# Exploring substitutions in a minibinder against a MABP domain

The target is a bacterial MABP domain-containing protein.

Target sequence: MPNSKLAITNFTIQSIGSAGPQYEHGWEFFPTDLNATVRGNYIYCGFQQGTTDPVTEVNFIAYDGAQSAPIPGWEWSPEDLNKGAKGQYIYMYWRRGNGHKPITSMTFLVTSSSTPPQISGYTQVGCDLNKGAGGEYIWAYYSNTAQPFAFKKELFERA

Starting binder sequence: MKHVVFKRKGVIFEVFEVDDEGKKKYQVQVGKPGTRYSLATPLISEEDFNKNFPKFVEKVLELFQ

Backbone model:
Amino acid sequence: MPNSKLAITNFTIQSIGSAGPQYEHGWEFFPTDLNATVRGNYIYCGFQQGTTDPVTEVNFIAYDGAQSAPIPGWEWSPEDLNKGAKGQYIYMYWRRGNGHKPITSMTFLVTSSSTPPQISGYTQVGCDLNKGAGGEYIWAYYSNTAQPFAFKKELFERA
Amino acid sequence: MKHVVFKRKGVIFEVFEVDDEGKKKYQVQVGKPGTRYSLATPLISEEDFNKNFPKFVEKVLELFQ
Repeated sequence: MPNSKLAITNFTIQSIGSAGPQYEHGWEFFPTDLNATVRGNYIYCGFQQGTTDPVTEVNFIAYDGAQSAPIPGWEWSPEDLNKGAKGQYIYMYWRRGNGHKPITSMTFLVTSSSTPPQISGYTQVGCDLNKGAGGEYIWAYYSNTAQPFAFKKELFERA
Repeated sequence: MKHVVFKRKGVIFEVFEVDDEGKKKYQVQVGKPGTRYSLATPLISEEDFNKNFPKFVEKVLELFQ
């Protein structure tokens, strides 16, 4: 796999009261507010990169009730992605290994259509992240080949 | 335009071409390294993107200073 050595090795979910992720040493953030179309906190997905024990699978699952533990065999964030909105409880899960390819990046789209768009080089995964809340749709995508959005020092040198 | 990344005045713009039910649309992601300034647009129609993208860049540069 081209450039698969540098892959995503961890995720976090940040819920904050102001626009734009709060950056900390060792974390990068995707720029999409996962709560973009409803009132409430701003919600961002953060990630780390490396070559050791990469994330190979990701999913987003909606429930009728809040969850207090991850699905067995999966890591998770305990942050409800639909927090503060009417609708379902939505959680991000990931895991490693199992013969699957490393995940190298993610992106997210806010749309007005219930059909998730296609993005070349990306795979749509999980549920609508705004499920049951009455706003627009929010779709998650992962890639096994693309590099993360442009906060990385290497991308700055290409422009 | 499939995938474009460029930097202007320290701000990075990444343009994604998206296939939305057979129609070409765009999402722009923007960030300024070392700061909290970032944004991602909704999907933008091809017509609106072609019409408004230079003005969008100018506005973002003003906001991210």

All structures and outcomes here are computed predictions, not experimental measurements.

## 1. Glu21 to Arg

Changing the binder's Glu21 to Arg appears to have little effect on predicted binding. This loop glutamate hydrogen-bonds to the target's Ser113 and Thr115, whereas arginine only rests against them, so those bonds seem dispensable. The starting design remains the parent, the design on which the next variant is built.

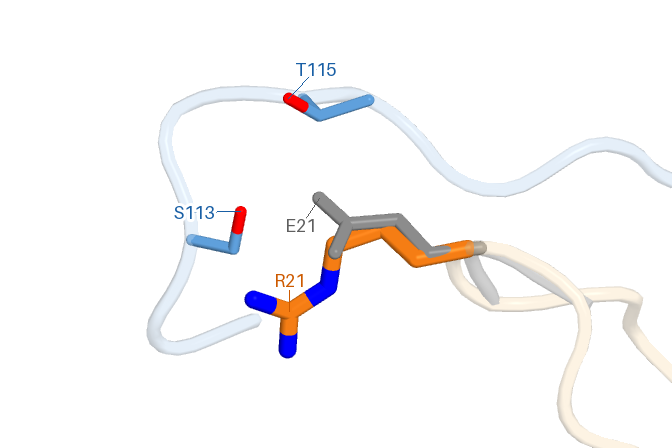
Glu21 to Arg, with the old side chain in gray, the new one in orange and the target's Ser113 and Thr115 in blue. Dashes in these pictures mark polar contacts in a single prediction; the text follows the consensus of the predictions, so the two can differ.

## 2. Arg36 to Lys

The Arg36 to Lys variant, modelled with the target, seemingly binds much like the parent. The loop residue keeps its positive charge and trades the target's Gln22 for neighboring Tyr23, apparently an even exchange. It is not adopted.

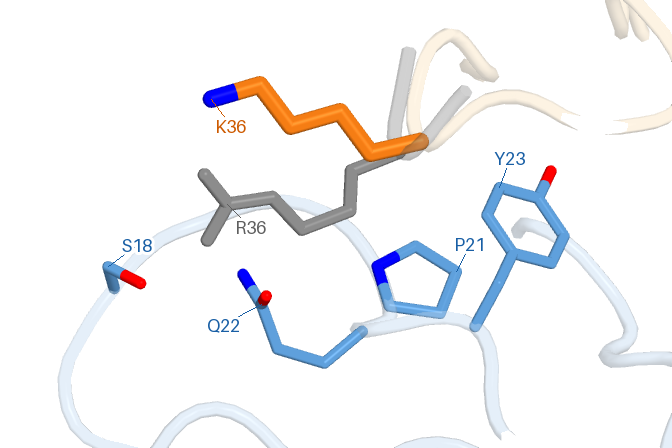
Arg36 to Lys near the target's Gln22 and Tyr23.

## 3. Val5 to Lys and Gly31 to Arg

With Val5 to Lys and Gly31 to Arg, the binder is predicted to bind far more tightly. Neither original residue engages the target much. In a shifted pose, Lys5 on strand 1 meets the target's Pro148, and Arg31 on strand 3 forms a salt bridge with its Glu28. The charge pairing plausibly helps, though this variant cannot separate the substitutions. It becomes the parent.

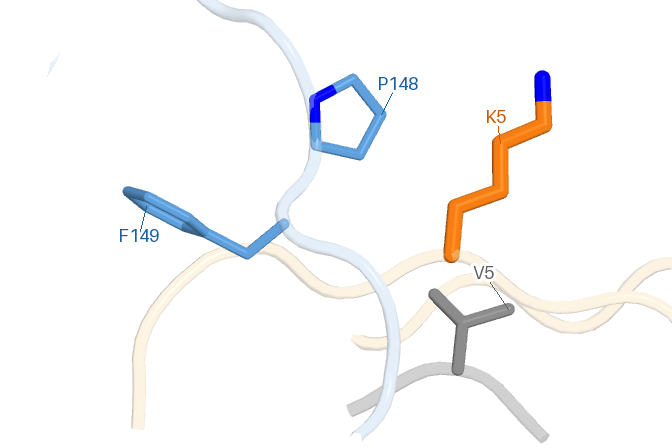
Val5 to Lys beside the target's Pro148 and Phe149.

## 4. His3 to Leu and Pro54 to Val

His3 to Leu with Pro54 to Val appears to impair predicted binding severely. In the parent, His3 on strand 1 hydrogen-bonds to the target's Tyr122, and Pro54 in the helix touches its Phe156. The variant cannot be placed reliably. Leucine's side chain cannot hydrogen-bond, but either substitution could be responsible, and both are dropped.

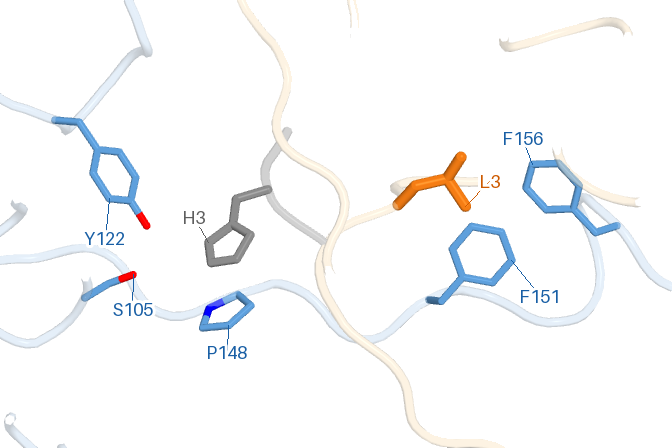
His3 to Leu, laid onto the parent's pose, near the target's Tyr122 and Pro148.

## 5. Arg31 to Tyr and Ser38 to Thr

Modelled with Arg31 to Tyr and Ser38 to Thr, the design is seemingly a weaker binder. Tyr31 lies against the target's Pro31 instead of pairing with its Glu28, while Thr38 on strand 4 adds contact with its Pro21. The binder's Gln27 also loses its hydrogen bonds. The polar losses may outweigh the new packing, and the parent stays.

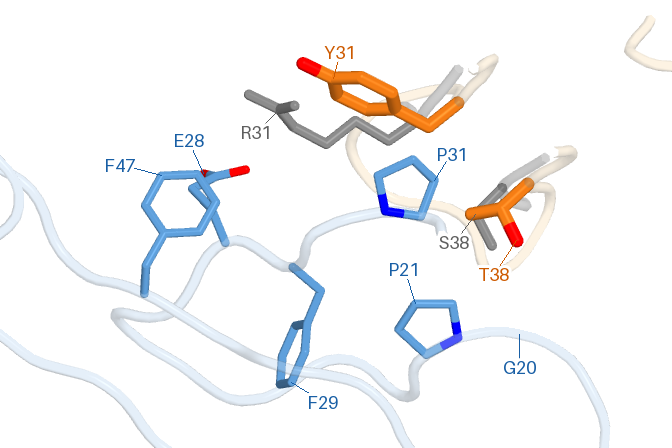
Arg31 to Tyr and Ser38 to Thr near the target's Pro21, Glu28 and Pro31.

## 6. Ser38 to Pro and Leu43 to Val

With Ser38 to Pro and Leu43 to Val, predicted binding is far looser. The parent's Ser38 touches the target's Pro31, and its loop residue Leu43 meets the target's Leu109. No dependable complex emerges. Proline might distort strand 4, or the shorter valine might lose reach; neither is kept.

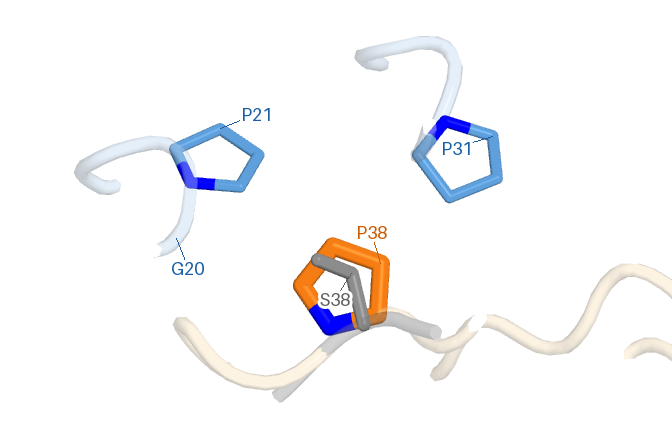
Ser38 to Pro beside the target's Gly20, Pro21 and Pro31.

## 7. His3 to Ile and Glu21 to Val

His3 to Ile with Glu21 to Val appears to weaken computed binding greatly. Ile3 still touches the target's Tyr122 but loses the hydrogen bond, Val21 lets go of the target's Ser113, and the pose shifts. Since position 21 tolerated arginine, His3 is the likelier source of the loss, though this is unproven. The parent stays.

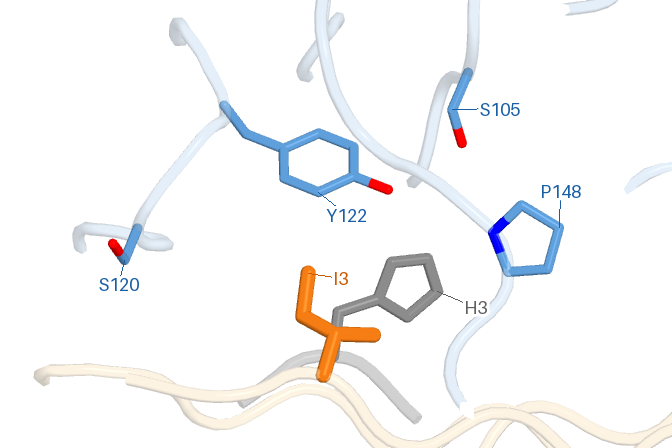
His3 to Ile near the target's Tyr122 and Pro148.

## 8. Asp20 to Gln and Gln29 to Arg

The variant carrying Asp20 to Gln and Gln29 to Arg is modelled as a much weaker binder. In the parent, Asp20 on strand 2 touches the target's Pro117, while Gln29 on strand 3 hydrogen-bonds to the target's Thr32, Thr107 and Phe108 backbone. Arginine may be too long for that polar site, but there is no trustworthy pose to check. Both are discarded.

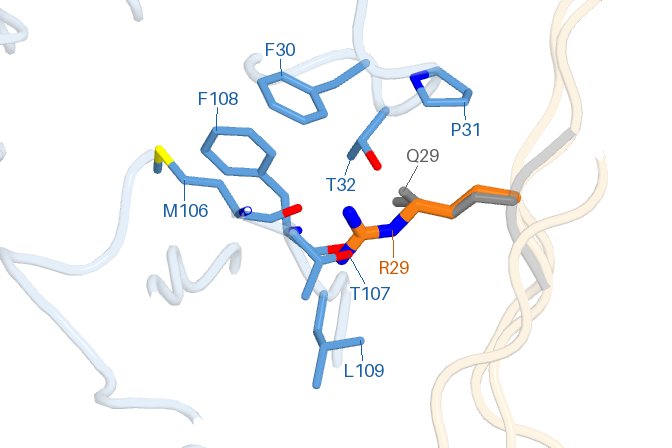
Gln29 to Arg, laid onto the parent's pose, among the target's Thr32, Thr107 and Phe108.

## 9. Arg31 to Phe

With Arg31 to Phe alone, the binder is predicted to hold the target far more loosely. Phenylalanine cannot form the salt bridge to the target's Glu28, and the binding mode becomes uncertain. This isolates Arg31 as important, probably through its charge, and it is retained.

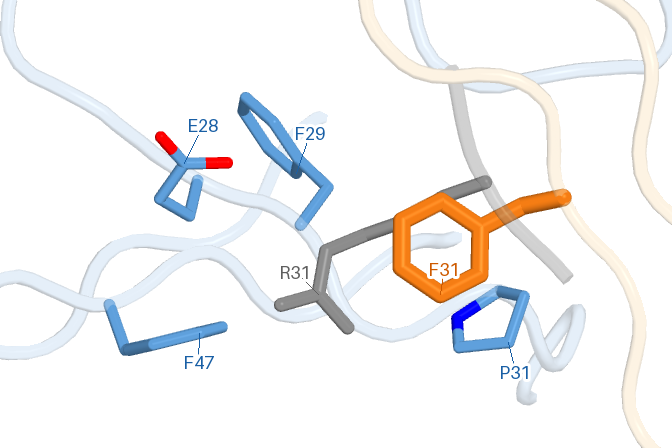
Arg31 to Phe near the target's Glu28, Pro31 and Phe47.

## 10. Asp19 to Glu and Val30 to Glu

Asp19 to Glu with Val30 to Glu appears to damage predicted binding badly. The parent's Asp19, on strand 2, pairs backbone to backbone with the target's Gln118, while Val30 only grazes the target's Pro31. Without a reliable pose, contacts explain little; glutamate may suit strand 3 less well than valine. Neither is kept.

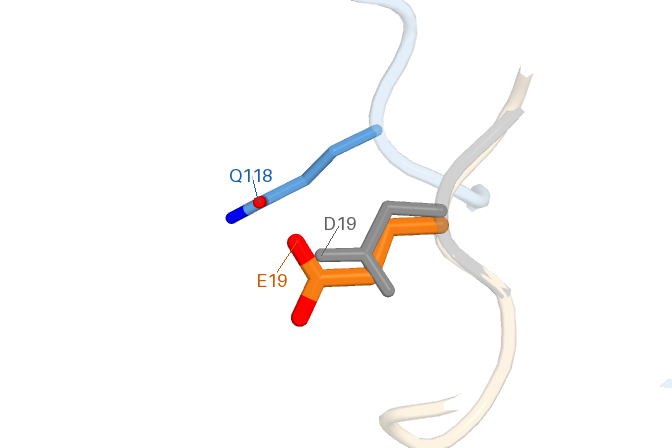
Asp19 to Glu beside the target's Gln118.

## 11. Lys5 to Asn and Arg31 to Ser

The Lys5 to Asn and Arg31 to Ser variant, as modelled, is seemingly a far weaker binder. The pose shifts, Asn5 meets the target's Phe149 instead of Pro148, and Ser31 finds no lasting partner. Losing the salt bridge again offers a plausible reason, although Asn5 may contribute. The parent stays.

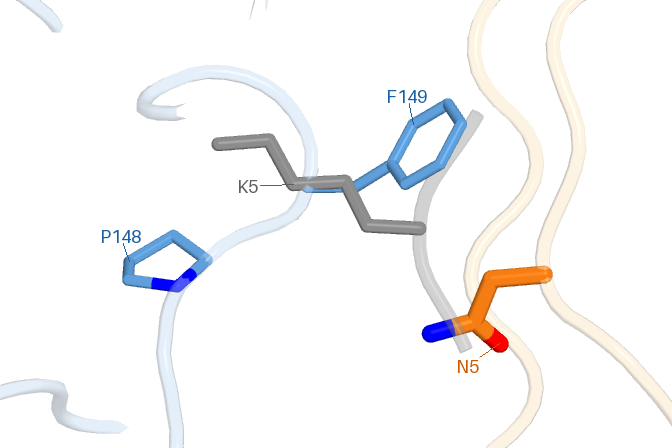
Lys5 to Asn beside the target's Pro148 and Phe149.

## 12. His3 to Val and Asp20 to Val

With His3 to Val and Asp20 to Val, binding is expected to be much looser. Valine cannot reproduce the histidine's hydrogen bond to the target's Tyr122, and it removes a negative charge beside the target's Pro117. No convincing complex forms, leaving the cause unresolved. Both are dropped.

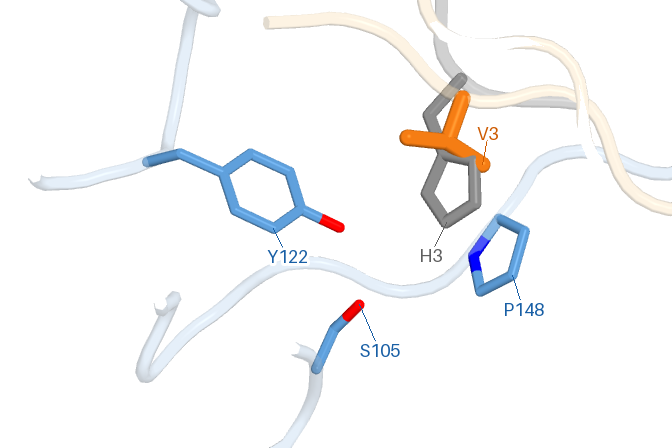
His3 to Val, laid onto the parent's pose, near the target's Ser105, Tyr122 and Pro148.

## 13. Lys2 to Ser

Lys2 to Ser appears to improve predicted binding. In the binder's N-terminal loop, lysine leans on the target's Phe149. Serine instead hydrogen-bonds to the backbone of the target's Ser120, while the binder's Met1 takes over at Phe149. The small hydroxyl side chain seems to add an anchor without sacrificing packing. This variant becomes the parent.

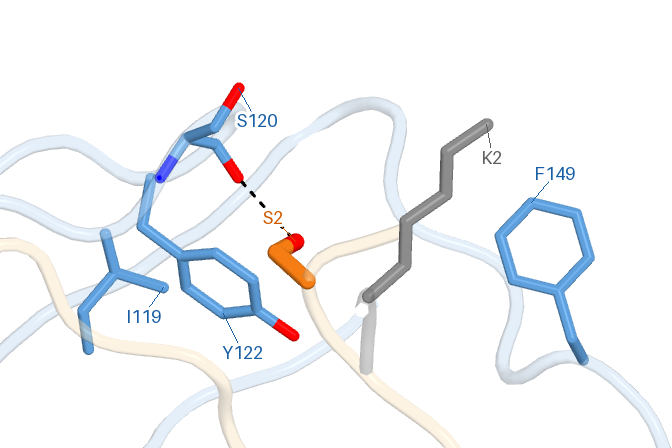
Lys2 to Ser near the target's Ser120 and Phe149.

## 14. Gln29 to Glu

The Gln29 to Glu variant, modelled in the complex, is seemingly about as strong a binder as the parent. Glutamate still touches the target's Pro31 and hydrogen-bonds to its Thr107, but loses the bonds to its Thr32 and Phe108 backbone. Similar size and the retained bond may suffice. The parent is unchanged.

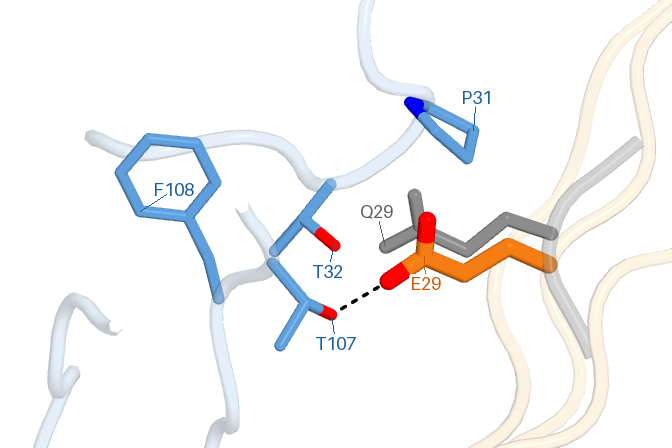
Gln29 to Glu among the target's Pro31, Thr32, Thr107 and Phe108.

## 15. Met1 to Pro and Ala40 to Leu

With Met1 to Pro and Ala40 to Leu, predicted binding is far looser. Pro1 keeps contact with the target's Phe149, while Leu40 on strand 4 exchanges the target's Pro31 for Val110. The binder's Phe16, Val18 and Asp19 each lose packing, perhaps because the bulkier leucine holds the sheet away. Neither is kept.

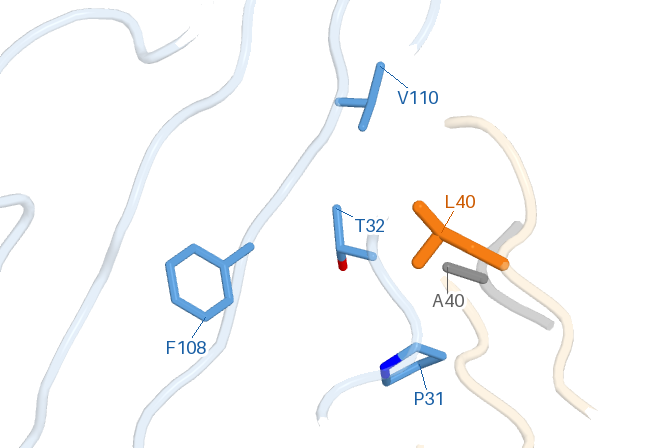
Ala40 to Leu near the target's Pro31, Thr32 and Val110.

## 16. Arg36 to Phe and Phe49 to Met

Arg36 to Phe with Phe49 to Met appears to impair computed binding. In this parent, Arg36 hydrogen-bonds to the backbone of the target's Ser18, Ala19 and Gly20, whereas phenylalanine merely brushes its Pro21. Helix position 49 has no persistent target contact in either design, so the missing hydrogen-bond donors are the likelier cause. The parent stays.

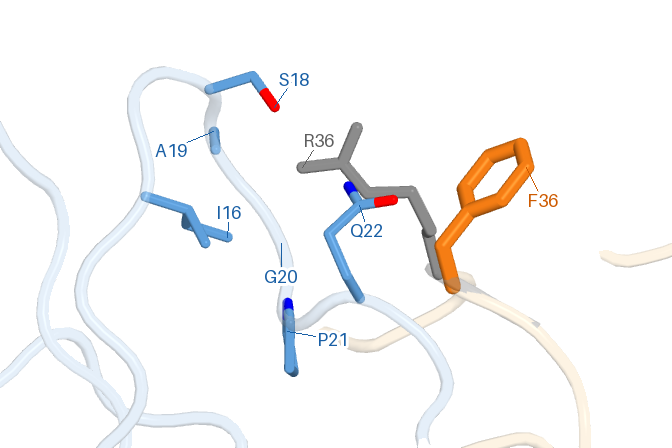
Arg36 to Phe along the target's Ser18, Ala19, Gly20 and Pro21.

## 17. Phe16 to Leu

The Phe16 to Leu variant is modelled as a far weaker binder. On strand 2, phenylalanine spans the target's Thr107 and Tyr122, but leucine reaches only Thr107. The binder's Met1 and Ser2 also lose their contacts, suggesting that the broad ring helps seat the N-terminus. Phe16 is retained.

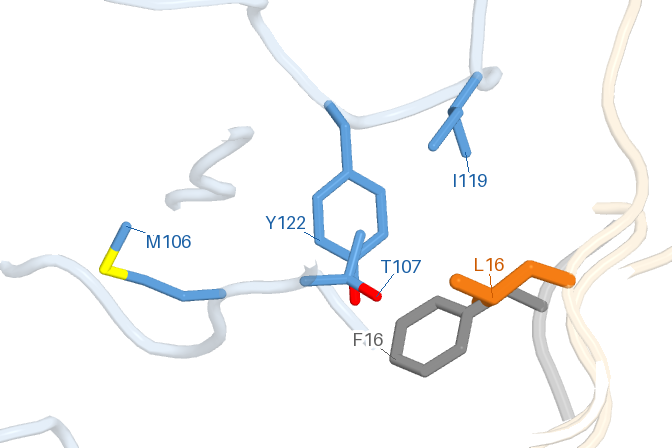
Phe16 to Leu near the target's Thr107 and Tyr122.

## 18. Gln27 to Asn and Gln29 to Glu

With Gln27 to Asn and Gln29 to Glu, the binder is predicted to bind more tightly. On strand 3, the shorter Asn27 hydrogen-bonds to the target's Thr107 instead of its Phe108 backbone and still touches its Leu109. Glu29 also bonds to that threonine. Because Glu29 alone changed little, the gain probably comes from Asn27 or from the pairing. Both are kept.

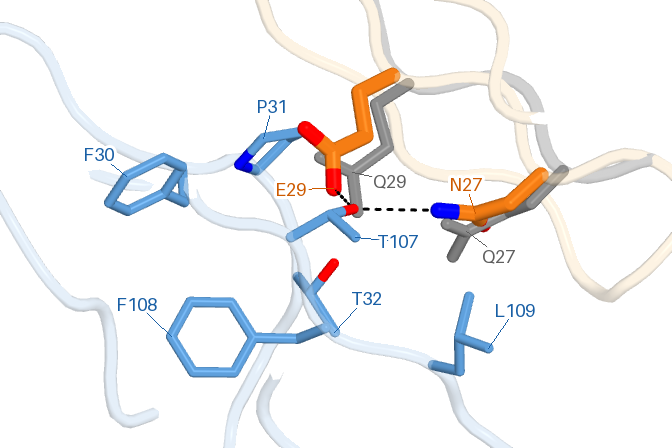
Gln27 to Asn and Gln29 to Glu near the target's Pro31, Thr107, Phe108 and Leu109.

## What the target wants from a binder

Variant 18 is the best design overall, with predicted binding far better than at the start. It carries Lys2 to Ser, Val5 to Lys, Gln27 to Asn, Gln29 to Glu and Gly31 to Arg.

Final binder sequence: MSHVKFKRKGVIFEVFEVDDEGKKKYNVEVRKPGTRYSLATPLISEEDFNKNFPKFVEKVLELFQ

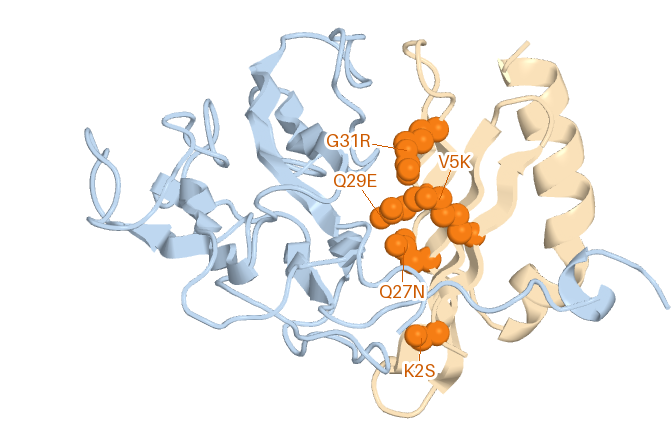
The final complex, with the target pale blue, the binder pale orange and the substituted side chains as orange spheres.

The predictions favor a binder sheet that combines packing with well-placed polar groups. Single substitutions give the clearest support to positively charged Arg31 opposite the target's Glu28, aromatic Phe16 against its Thr107 and Tyr122, and small, polar Ser2 at its Ser120 backbone.

Paired substitutions suggest, less firmly, Asn27 and Glu29 around the target's Thr107, hydrogen-bonding His3 at its Tyr122, Lys5 at its Pro148, and small residues at binder positions 38 and 40 beside its Pro31. In the starting design, position 36 accepts arginine or lysine, and position 21 either charge.

The predictions disfavor an uncharged residue at binder position 31 and leucine at 16. Aliphatic residues at 3, arginine at 29, glutamate at 30, phenylalanine at 36, proline at 38, leucine at 40 and replacements for Asp20 also warrant caution, although each was tested only alongside another substitution.